# Designing a minibinder against a mosquito serine/threonine kinase

An arginine on a loop of the target stands out in this binding site: in the starting complex it forms salt bridges with two acidic side chains of the binder and also rests against an alanine. The target is a serine/threonine kinase from mosquitoes (Culicidae), possibly a single domain of it, and the binder is a 63-residue minibinder.

Target sequence: MKFFIVALALVALVAAQEEDGDKYTTRYDNIDLDEILKSDRLFKNYYNCLVDEGRCTAEGSYLKRILPDALETNCAKCSDKQRDDGVRAIKYMADNRAEEWKVLKARFDPENKYVEKYLADAEKEGIKL

Starting binder sequence: QSPREAFLERALREIFADPDDLYLLRRMLPEDAEEAVVDELRKHGIEPPDSATIRRLIARVVA

Folding the sequences together gives this model.
């Protein structure tokens, strides 16, 4: 009983510190998306992290944690870099990683709710959802 | 540094020789990096050392 209460308090404190305010942390905004996308090994590691089939980097863990909220809110809490990187990553995967993209859509948008919600905007960016 | 730690450091530098593997190890949370090292050592038939030794070895390898 005591450990459960302490564990809940610690989780709440960590979550509050990491998402202070109404924006996602920019701690990981120095990541070079192009470097990750150019390497099959790096891309597969981040993919495996997102689908719970491999260990995560710190920023991969964070991405996995915020993805549901980002999808729900159309990236309302995203920095400009985070939003731009998200669009570029989705476009890259749709064009070049079709099988992984299909799995990610099934995991994070199983009812096609976000595909339907954002289809018009994606078409303007040349993205095939 | 003991002869065993020197051996372990060489083994880890070989296991994580690929620049992408080193990139990933460097960016893991400490607990995950330790677990990755333990798993790799076991895959290679090497008994993992204690946690403090693993943390020191990671710091040297990713430096």
């Amino acid at each position: 009983m005591k450990f459960f209460i302490v564990a809940l308090a610690l989780v709440a404190l960590v979550a509050a510190q990491e998402e202070d305010g109404d924006k996602y942390t920019t701690r990981y905004d120095n990541i070079d998306l192009d470097e990750i996308l150019k390497s099959d090994r790096l891309f597969k590691n981040y993919y495996n992290c997102l689908v719970d089939e491999g260990r995560c980097t710190a920023e991969g863990s964070y991405l996995k944690r915020i993805l549901p909220d980002a999808l729900e809110t159309n990236c309302a809490k995203c920095s400009d870099k985070q939003r731009d990187d998200g669009v570029r990553a989705i476009k890259y995967m749709a064009d070049n990683r079709a099988e992984e993209w299909k799995v990610l859509k099934a995991r994070f948008d199983p009812e096609n709710k976000y595909v339907e919600k954002y289809l018009a905007d994606a078409e303007k960016e040349g993205i095939k959802l | 540094q003991s002869p065993r730690e020197a051996f372990l450091e060489r083994a880890l530098r070989e296991i994580f020789a690929d620049p992408d593997d080193l990139y990933l190890l460097r960016r893991m949370l400490p607990e995950d990096a330790e677990e990755a090292v333990v798993d790799e050592l076991r895959k290679h038939g090497i008994e993992p050392p204690d946690s403090a030794t693993i943390r020191r070895l990671i710091a040297r390898v990713v430096a």

Every structure here, and every judgment of whether binding rises, falls or holds, comes from computation rather than measurement.

The arginine is target R55, held by E35, A36 and D39 on binder helix 3. Binder helix 2 lies across target R41, L42 and N45, while its end and the following loop meet the target near T57 and A58. Each candidate makes one or more replacements in the incumbent, the best design so far, and is compared with it.

## Helix 2 and the helix 3 face toward target R55

The first candidate carries L24T. Binder L24, in helix 2, lies against target L42 and N45. With this replacement, the modelled complex appears less stable than the starting one. T24 touches target T57 instead, and the salt bridges from binder E35 and D39 to target R55 give way to one from binder E40. Threonine is probably too short and polar to fill the leucine's place.

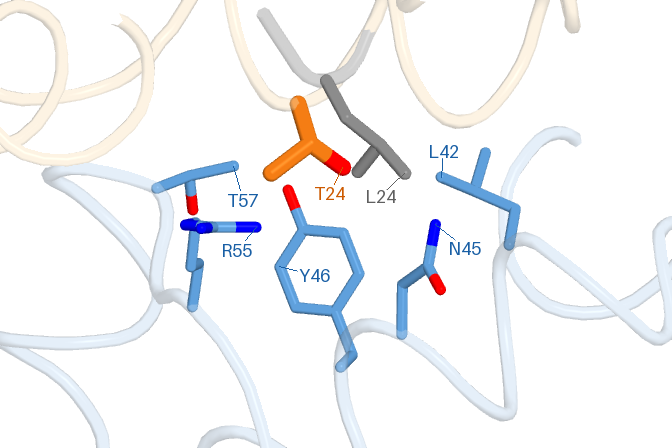
L24T with target L42, N45, Y46, R55 and T57, showing the old side chain in gray, the new one in orange and target residues in blue. Here and below, any dashes link polar atoms that lie close in one sampled model; the text goes by what most predictions agree on, which may be fewer bonds.

The next candidate pairs R27H with D32Y. Binder R27, in helix 2, touches target T57, forms a salt bridge with E59 and shares a backbone hydrogen bond with A58. Binder D32, in helix 3, only grazes target R55 and C56. The pair is predicted to bind better and becomes the incumbent. H27 gives up target E59 but keeps the other contacts, Y32 settles against target R55 and C56, and binder L29 gains a backbone hydrogen bond to C56. A closer fit between the two loops may outweigh the lost salt bridge, though neither replacement can be credited alone.

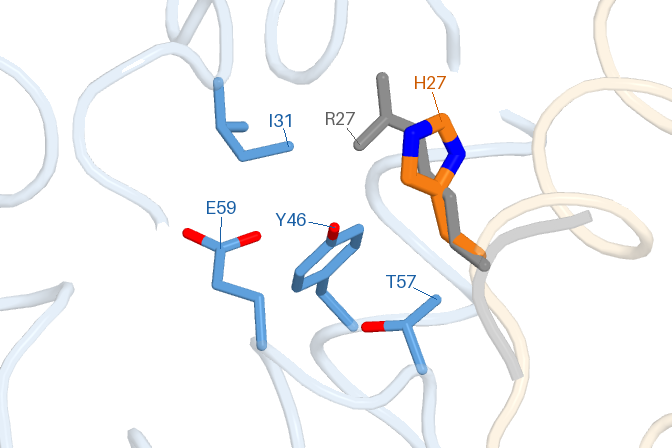
R27H with target I31, Y46, T57 and E59.

Y32W and E35M both alter helix 3, where Y32 covers target R55 and C56 and binder E35 pairs with the charge of R55. According to the structural model, they decrease binding. W32 touches only the arginine, and M35 hardly reaches it. Methionine cannot form the salt bridge, and the larger ring apparently offers no compensation.

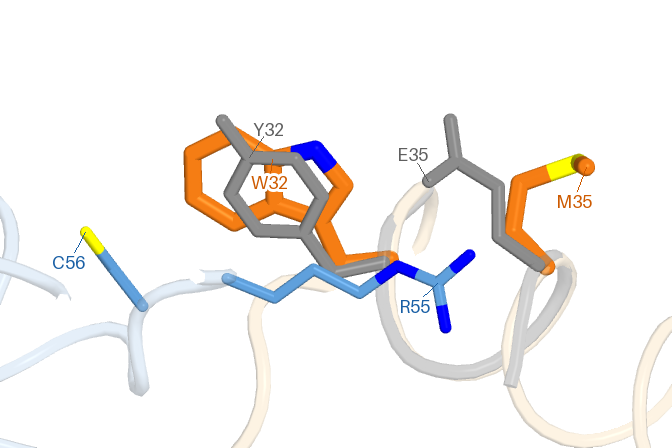
Y32W and E35M with target R55 and C56.

In helix 2, Y23E comes with the reversion H27R. Binder Y23 rests on target L42, and binder H27 meets target T57 and A58. Together the changes sharply lower the predicted affinity. The binder cannot be placed reliably, so its new contacts are unknown. Since the starting design accommodates R27, a charged glutamate beside the target's leucine is a plausible cause.

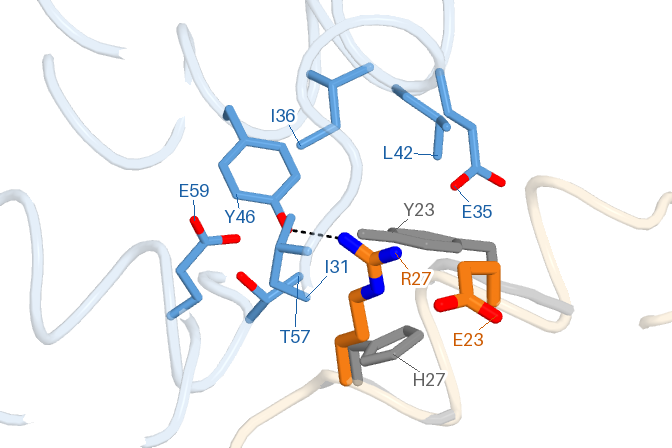
H27R and Y23E with target I31, E35, I36, L42, Y46, T57 and E59.

L24T is now tried in the incumbent carrying H27 and Y32, whose L24 touches target R41, L42 and N45. The predicted change in binding is a large decrease, and no dependable arrangement of the complex emerges. Threonine thus costs something in both backgrounds, probably because it offers less nonpolar surface and suits a helix poorly.

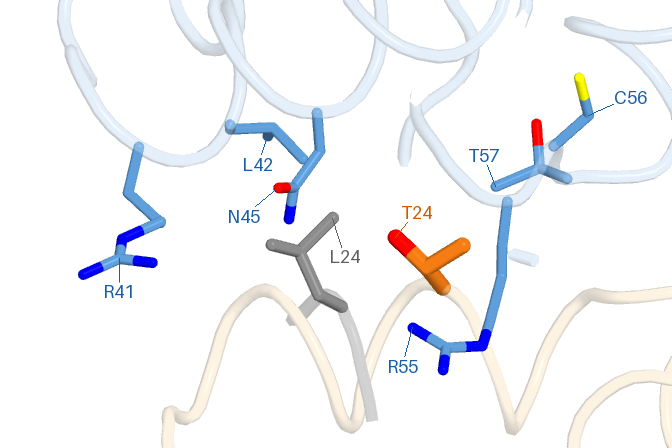
L24T with target R41, L42, N45, R55, C56 and T57.

L24M exchanges the same leucine, set against target R41, L42 and N45, for a flexible nonpolar chain. On this prediction, binding would be much weaker. M24 keeps target L42 and N45 but trades R41 for T57, and binder L29 loses its backbone bond to target C56. The site seems to need leucine's shape as well as its hydrophobicity.

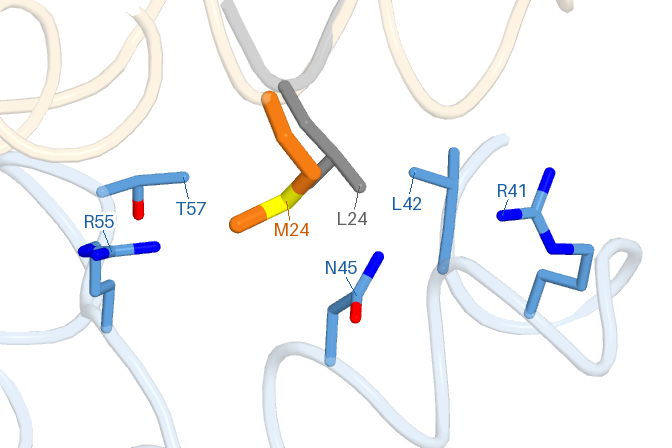
L24M with target R41, L42, N45, R55 and T57.

H27S, Y32T and D39W arrive together. Binder H27 meets target T57 and A58, binder Y32 covers target R55 and C56, and binder D39 forms a salt bridge with R55. The modelled complex appears far less stable than the incumbent's. S27 preserves the histidine's contacts, but T32 touches only the arginine and W39 scarcely does. Both salt bridges to target R55 disappear, as does the backbone bond from binder L29 to target C56. A loosened hold on this target loop likely explains the drop.

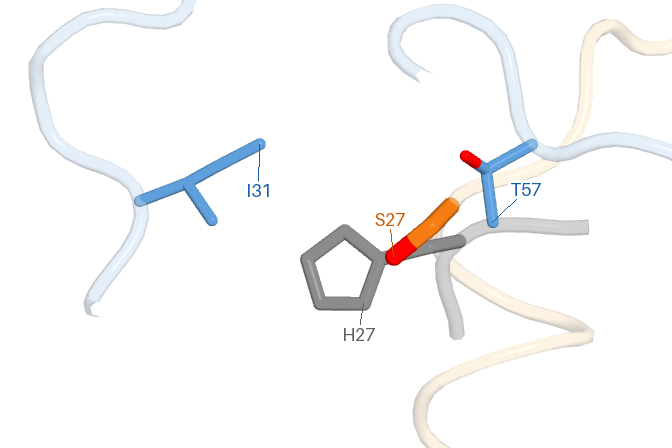
H27S with target I31 and T57.

## The binder loop along target C56 and T57

Y23V and L29W replace the binder tyrosine on target L42 and a loop leucine that touches target A58 and S61 while bonding to the backbone of C56. This candidate is predicted to bind far worse than the incumbent, and its position on the target is uncertain. Valine may be too short for its site, or tryptophan too bulky for the loop.

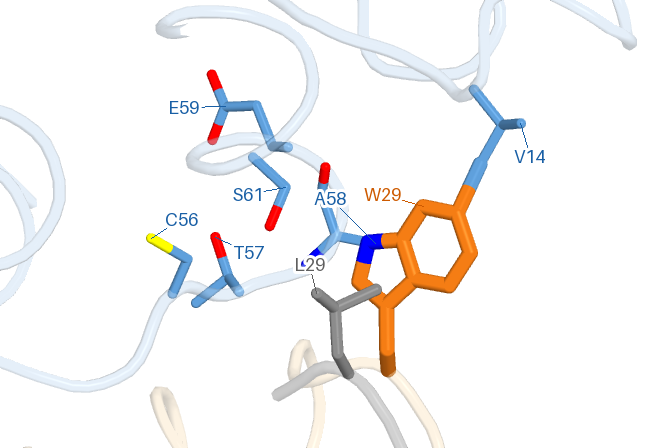
L29W with target V14, C56, T57, A58, E59 and S61.

M28Y changes the neighboring loop residue, a methionine lying against target R55 and C56. In the structural model it increases binding, and the candidate becomes the incumbent. Y28 keeps both contacts, adds target T57 and forms a hydrogen bond with target N45. Tyrosine probably suits this spot because its ring covers the target loop while its hydroxyl reaches the adjacent helix.

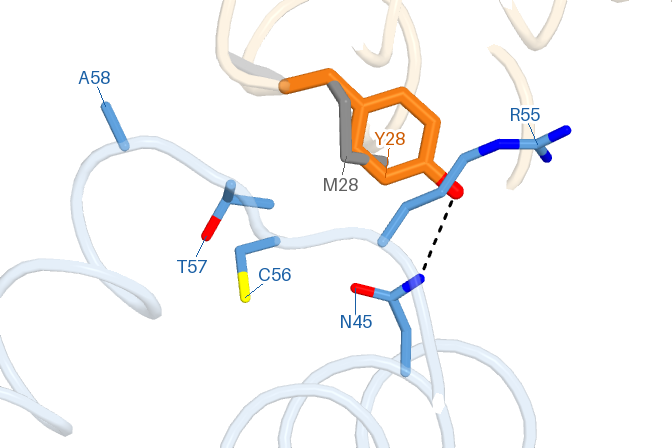
M28Y with target N45, R55, C56, T57 and A58.

Y28G puts glycine in place of that tyrosine, which spans target N45, R55, C56 and T57. The change greatly reduces the expected affinity, leaving no trustworthy bound structure. Glycine has no side chain to make those contacts, and it may also leave the binder loop too mobile.

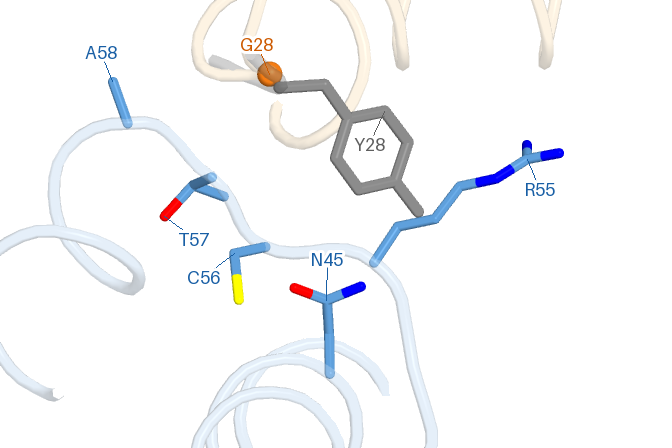
Y28G with target N45, R55, C56, T57 and A58.

Another candidate combines Y23M, L29N and E35W. Binder Y23 now hydrogen bonds to target Y46 as well as touching L42. Binder L29 meets target C56, A58 and S61, and binder E35 pairs with target R55. The computed effect on binding is a steep decrease. Without a reliable placement, contacts cannot explain it, although tryptophan necessarily forfeits the glutamate's salt bridge.

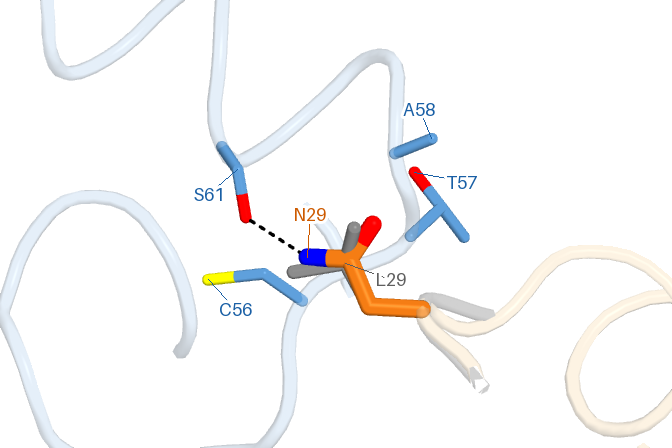
L29N with target C56, T57, A58 and S61.

## Binder position 32 and the acidic side chains

Y32D returns the starting aspartate to helix 3, where the tyrosine touches target R55 and C56. On this prediction, binding would be about the same, and the incumbent keeps Y32. D32 touches the arginine alone, while binder L24 regains target R41. The ring therefore seems dispensable, at least once binder Y28 covers the same target residues.

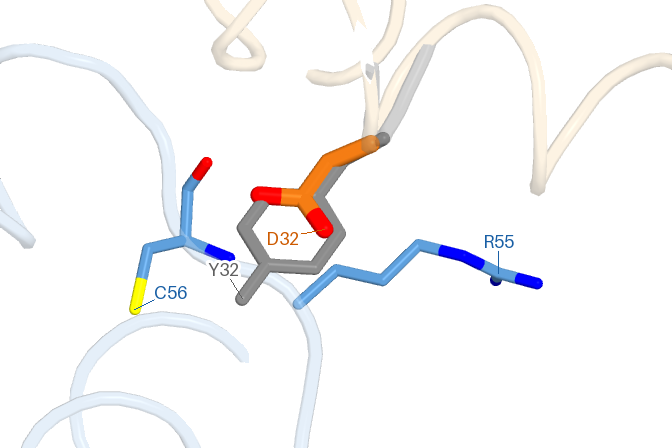
Y32D with target R55 and C56.

L24N, Y32I and E35Q involve both contacting helices. Binder L24 lies on target L42 and N45, while binder Y32 and E35 both meet target R55, the tyrosine also reaching C56. With these replacements, the modelled complex appears much less stable, and its geometry is unresolved. Likely costs are a polar amide facing the target's leucine and one less negative charge beside its arginine.

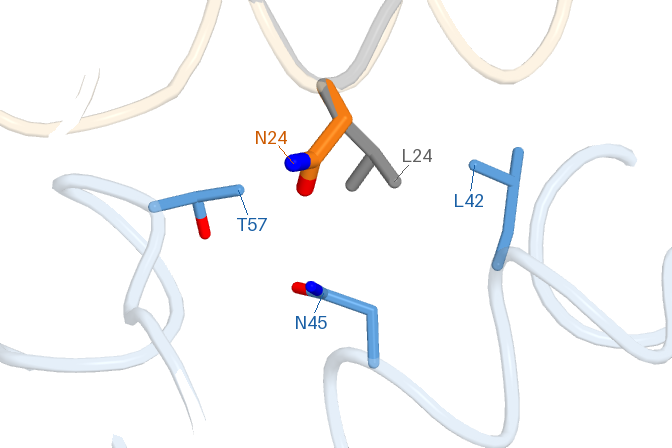
L24N, laid onto the earlier design's pose, with target L42, N45 and T57.

Next come D20L, Y32I and E35K. Binder D20, in helix 2, hydrogen bonds to target S39 and touches R41 and L42, and the other two positions flank target R55. Against the incumbent, this candidate is expected to bind far worse. No convincing bound position is found. Leucine's side chain cannot make the hydrogen bond, and lysine may repel the arginine, but these effects cannot be separated from that of I32.

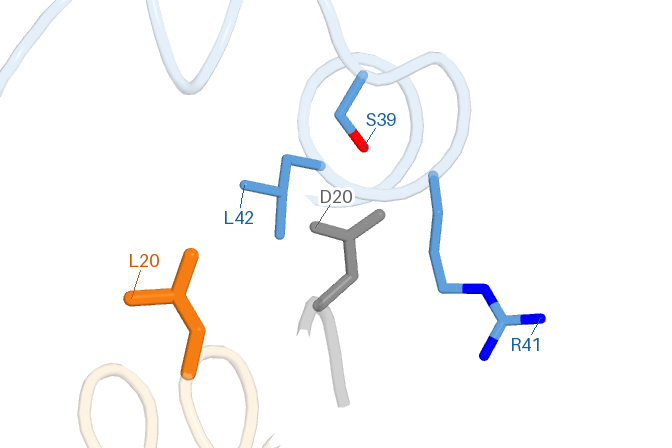
D20L, laid onto the earlier design's pose, with target S39, R41 and L42.

## The binder loop and its flanking helices

A11V, Y23F and L29E form one candidate. Binder A11, in helix 1, has no consistent contact with the target. Binder Y23 meets target L42 and Y46, and binder L29 meets target C56, A58 and S61. According to the model, the trio increases binding, and it becomes the incumbent. V11 stays off the interface, and F23 keeps target L42 without the bond to Y46. E29 retains the leucine's contacts and adds a hydrogen bond to target S61, while binder L24 picks up target R41. The new bond is a plausible contributor, though no candidate isolates it.

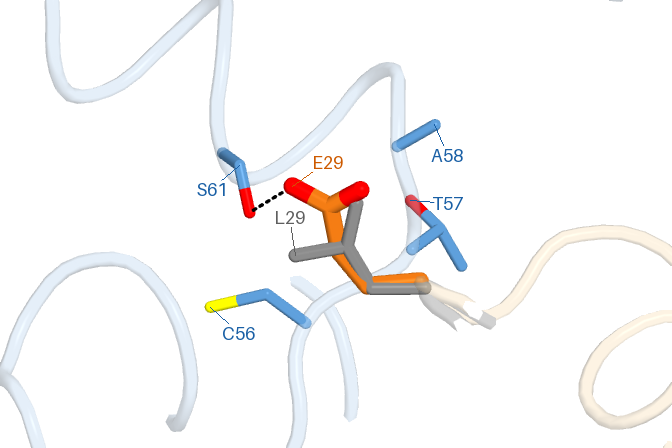
L29E with target C56, T57, A58 and S61.

H27T, E29K and Y32S follow. Binder H27 meets target T57 and A58, binder E29 meets target C56, A58 and S61, and binder Y32 covers target R55 and C56. These changes strongly reduce the predicted affinity. T27 keeps the histidine's contacts, but K29 retains only the backbone bond to C56, and S32 touches only R55. The losses point toward binder positions 29 and 32, and suggest that backbone bonds need side-chain support.

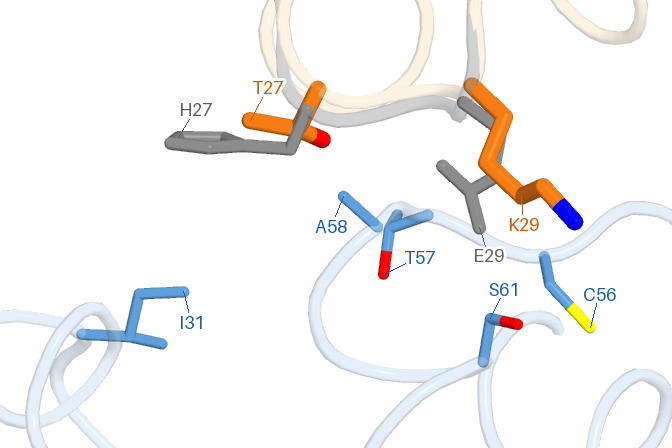
E29K and H27T with target I31, C56, T57, A58 and S61.

Y28L replaces the loop tyrosine that bonds to target N45 and lies across R55, C56 and T57. The predicted change in binding is a decrease. L28 holds target R55 and T57 but loses N45 and C56, and binder D20 and L24 slip off target R41. Leucine seems to supply part of the ring's packing, which would explain why it costs less than glycine.

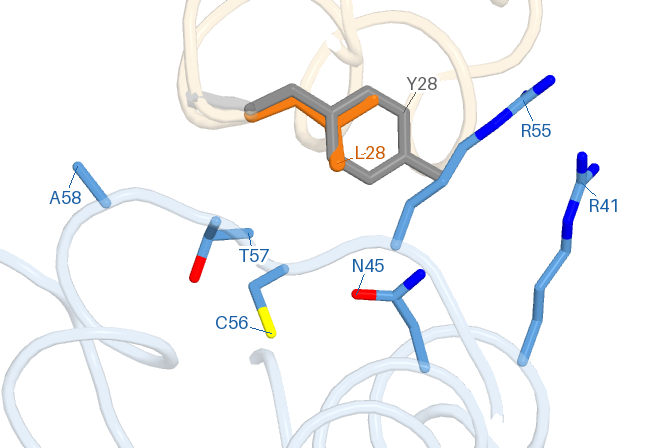
Y28L with target R41, N45, R55, C56, T57 and A58.

H27W, Y28V and D39Q change the binder's histidine on target T57 and A58, its tyrosine between target N45 and the target loop, and an aspartate paired with target R55. On this prediction, binding would be far weaker. The complex is too uncertain to show contacts, but valine cannot reproduce the tyrosine's hydrogen bond, nor glutamine the salt bridge.

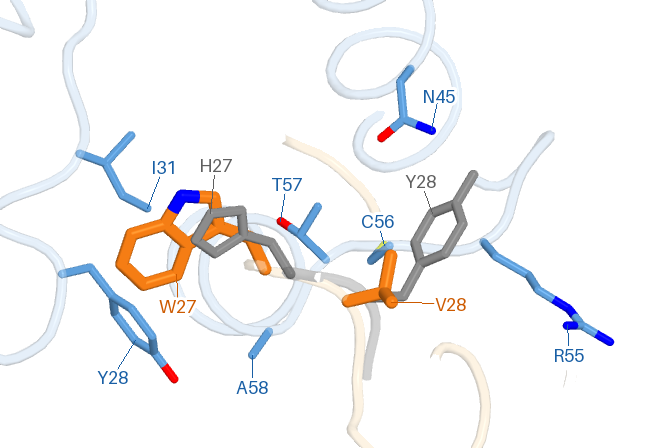
Binder H27W and Y28V with the target's own Y28, I31, N45, R55, C56, T57 and A58.

Y32I is tried alone, replacing the ring that rests on target R55 and C56. The modelled complex appears far less stable than the incumbent's. I32 touches only the arginine, and binder E29 loses its hydrogen bonds to target C56 and S61. Target R41 gains contacts with binder D18 and D21 but loses L24. Because aspartate is tolerated here in an earlier incumbent, losing the ring is an unlikely explanation. Isoleucine branches next to the backbone and may distort the junction of loop and helix, which could also affect the earlier candidates containing it.

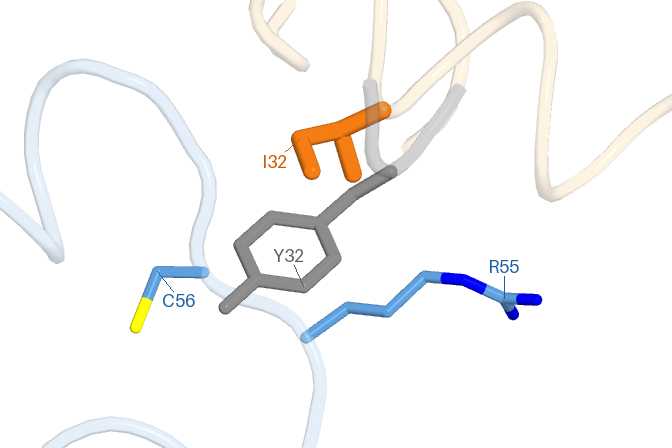
Y32I with target R55 and C56.

## The interface as a whole

The best design overall is the incumbent carrying A11V, Y23F, R27H, M28Y, L29E and D32Y. It is predicted to bind far better than the starting design, and its interface is modelled with confidence.

Final binder sequence: QSPREAFLERVLREIFADPDDLFLLRHYEPEYAEEAVVDELRKHGIEPPDSATIRRLIARVVA

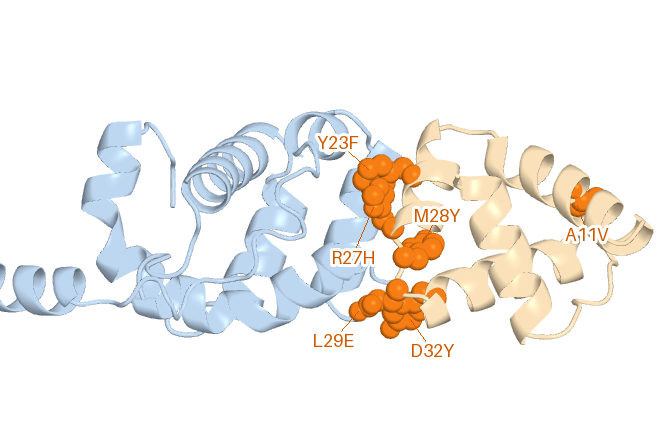
The whole final complex, with the target in pale blue, the binder in pale orange and side chains that differ from the start as orange spheres.

On binder helix 2, the predictions favor an aromatic ring at position 23 and leucine at 24, both against target L42. Binder D20 bonds to target S39 and binder D21 pairs with target R41, although neither is tested alone. Histidine serves at position 27, touching target T57 while its backbone bonds to A58.

In the binder loop, they favor tyrosine at 28, the only replacement predicted to help on its own, which links target N45 to the stretch from R55 to T57. Glutamate fits at 29, reaching target S61 while keeping the backbone bond to C56. On helix 3, they favor acidic side chains at 35 and 39 around target R55, with tyrosine or aspartate at 32.

The clearest things to avoid in the binder are threonine or methionine at 24, glycine or leucine at 28, and isoleucine at 32. On the weaker evidence of combined replacements, the predictions also disfavor losing the ring at 23, placing tryptophan, asparagine or lysine at 29, and removing either negative charge at 35 or 39 from beside target R55.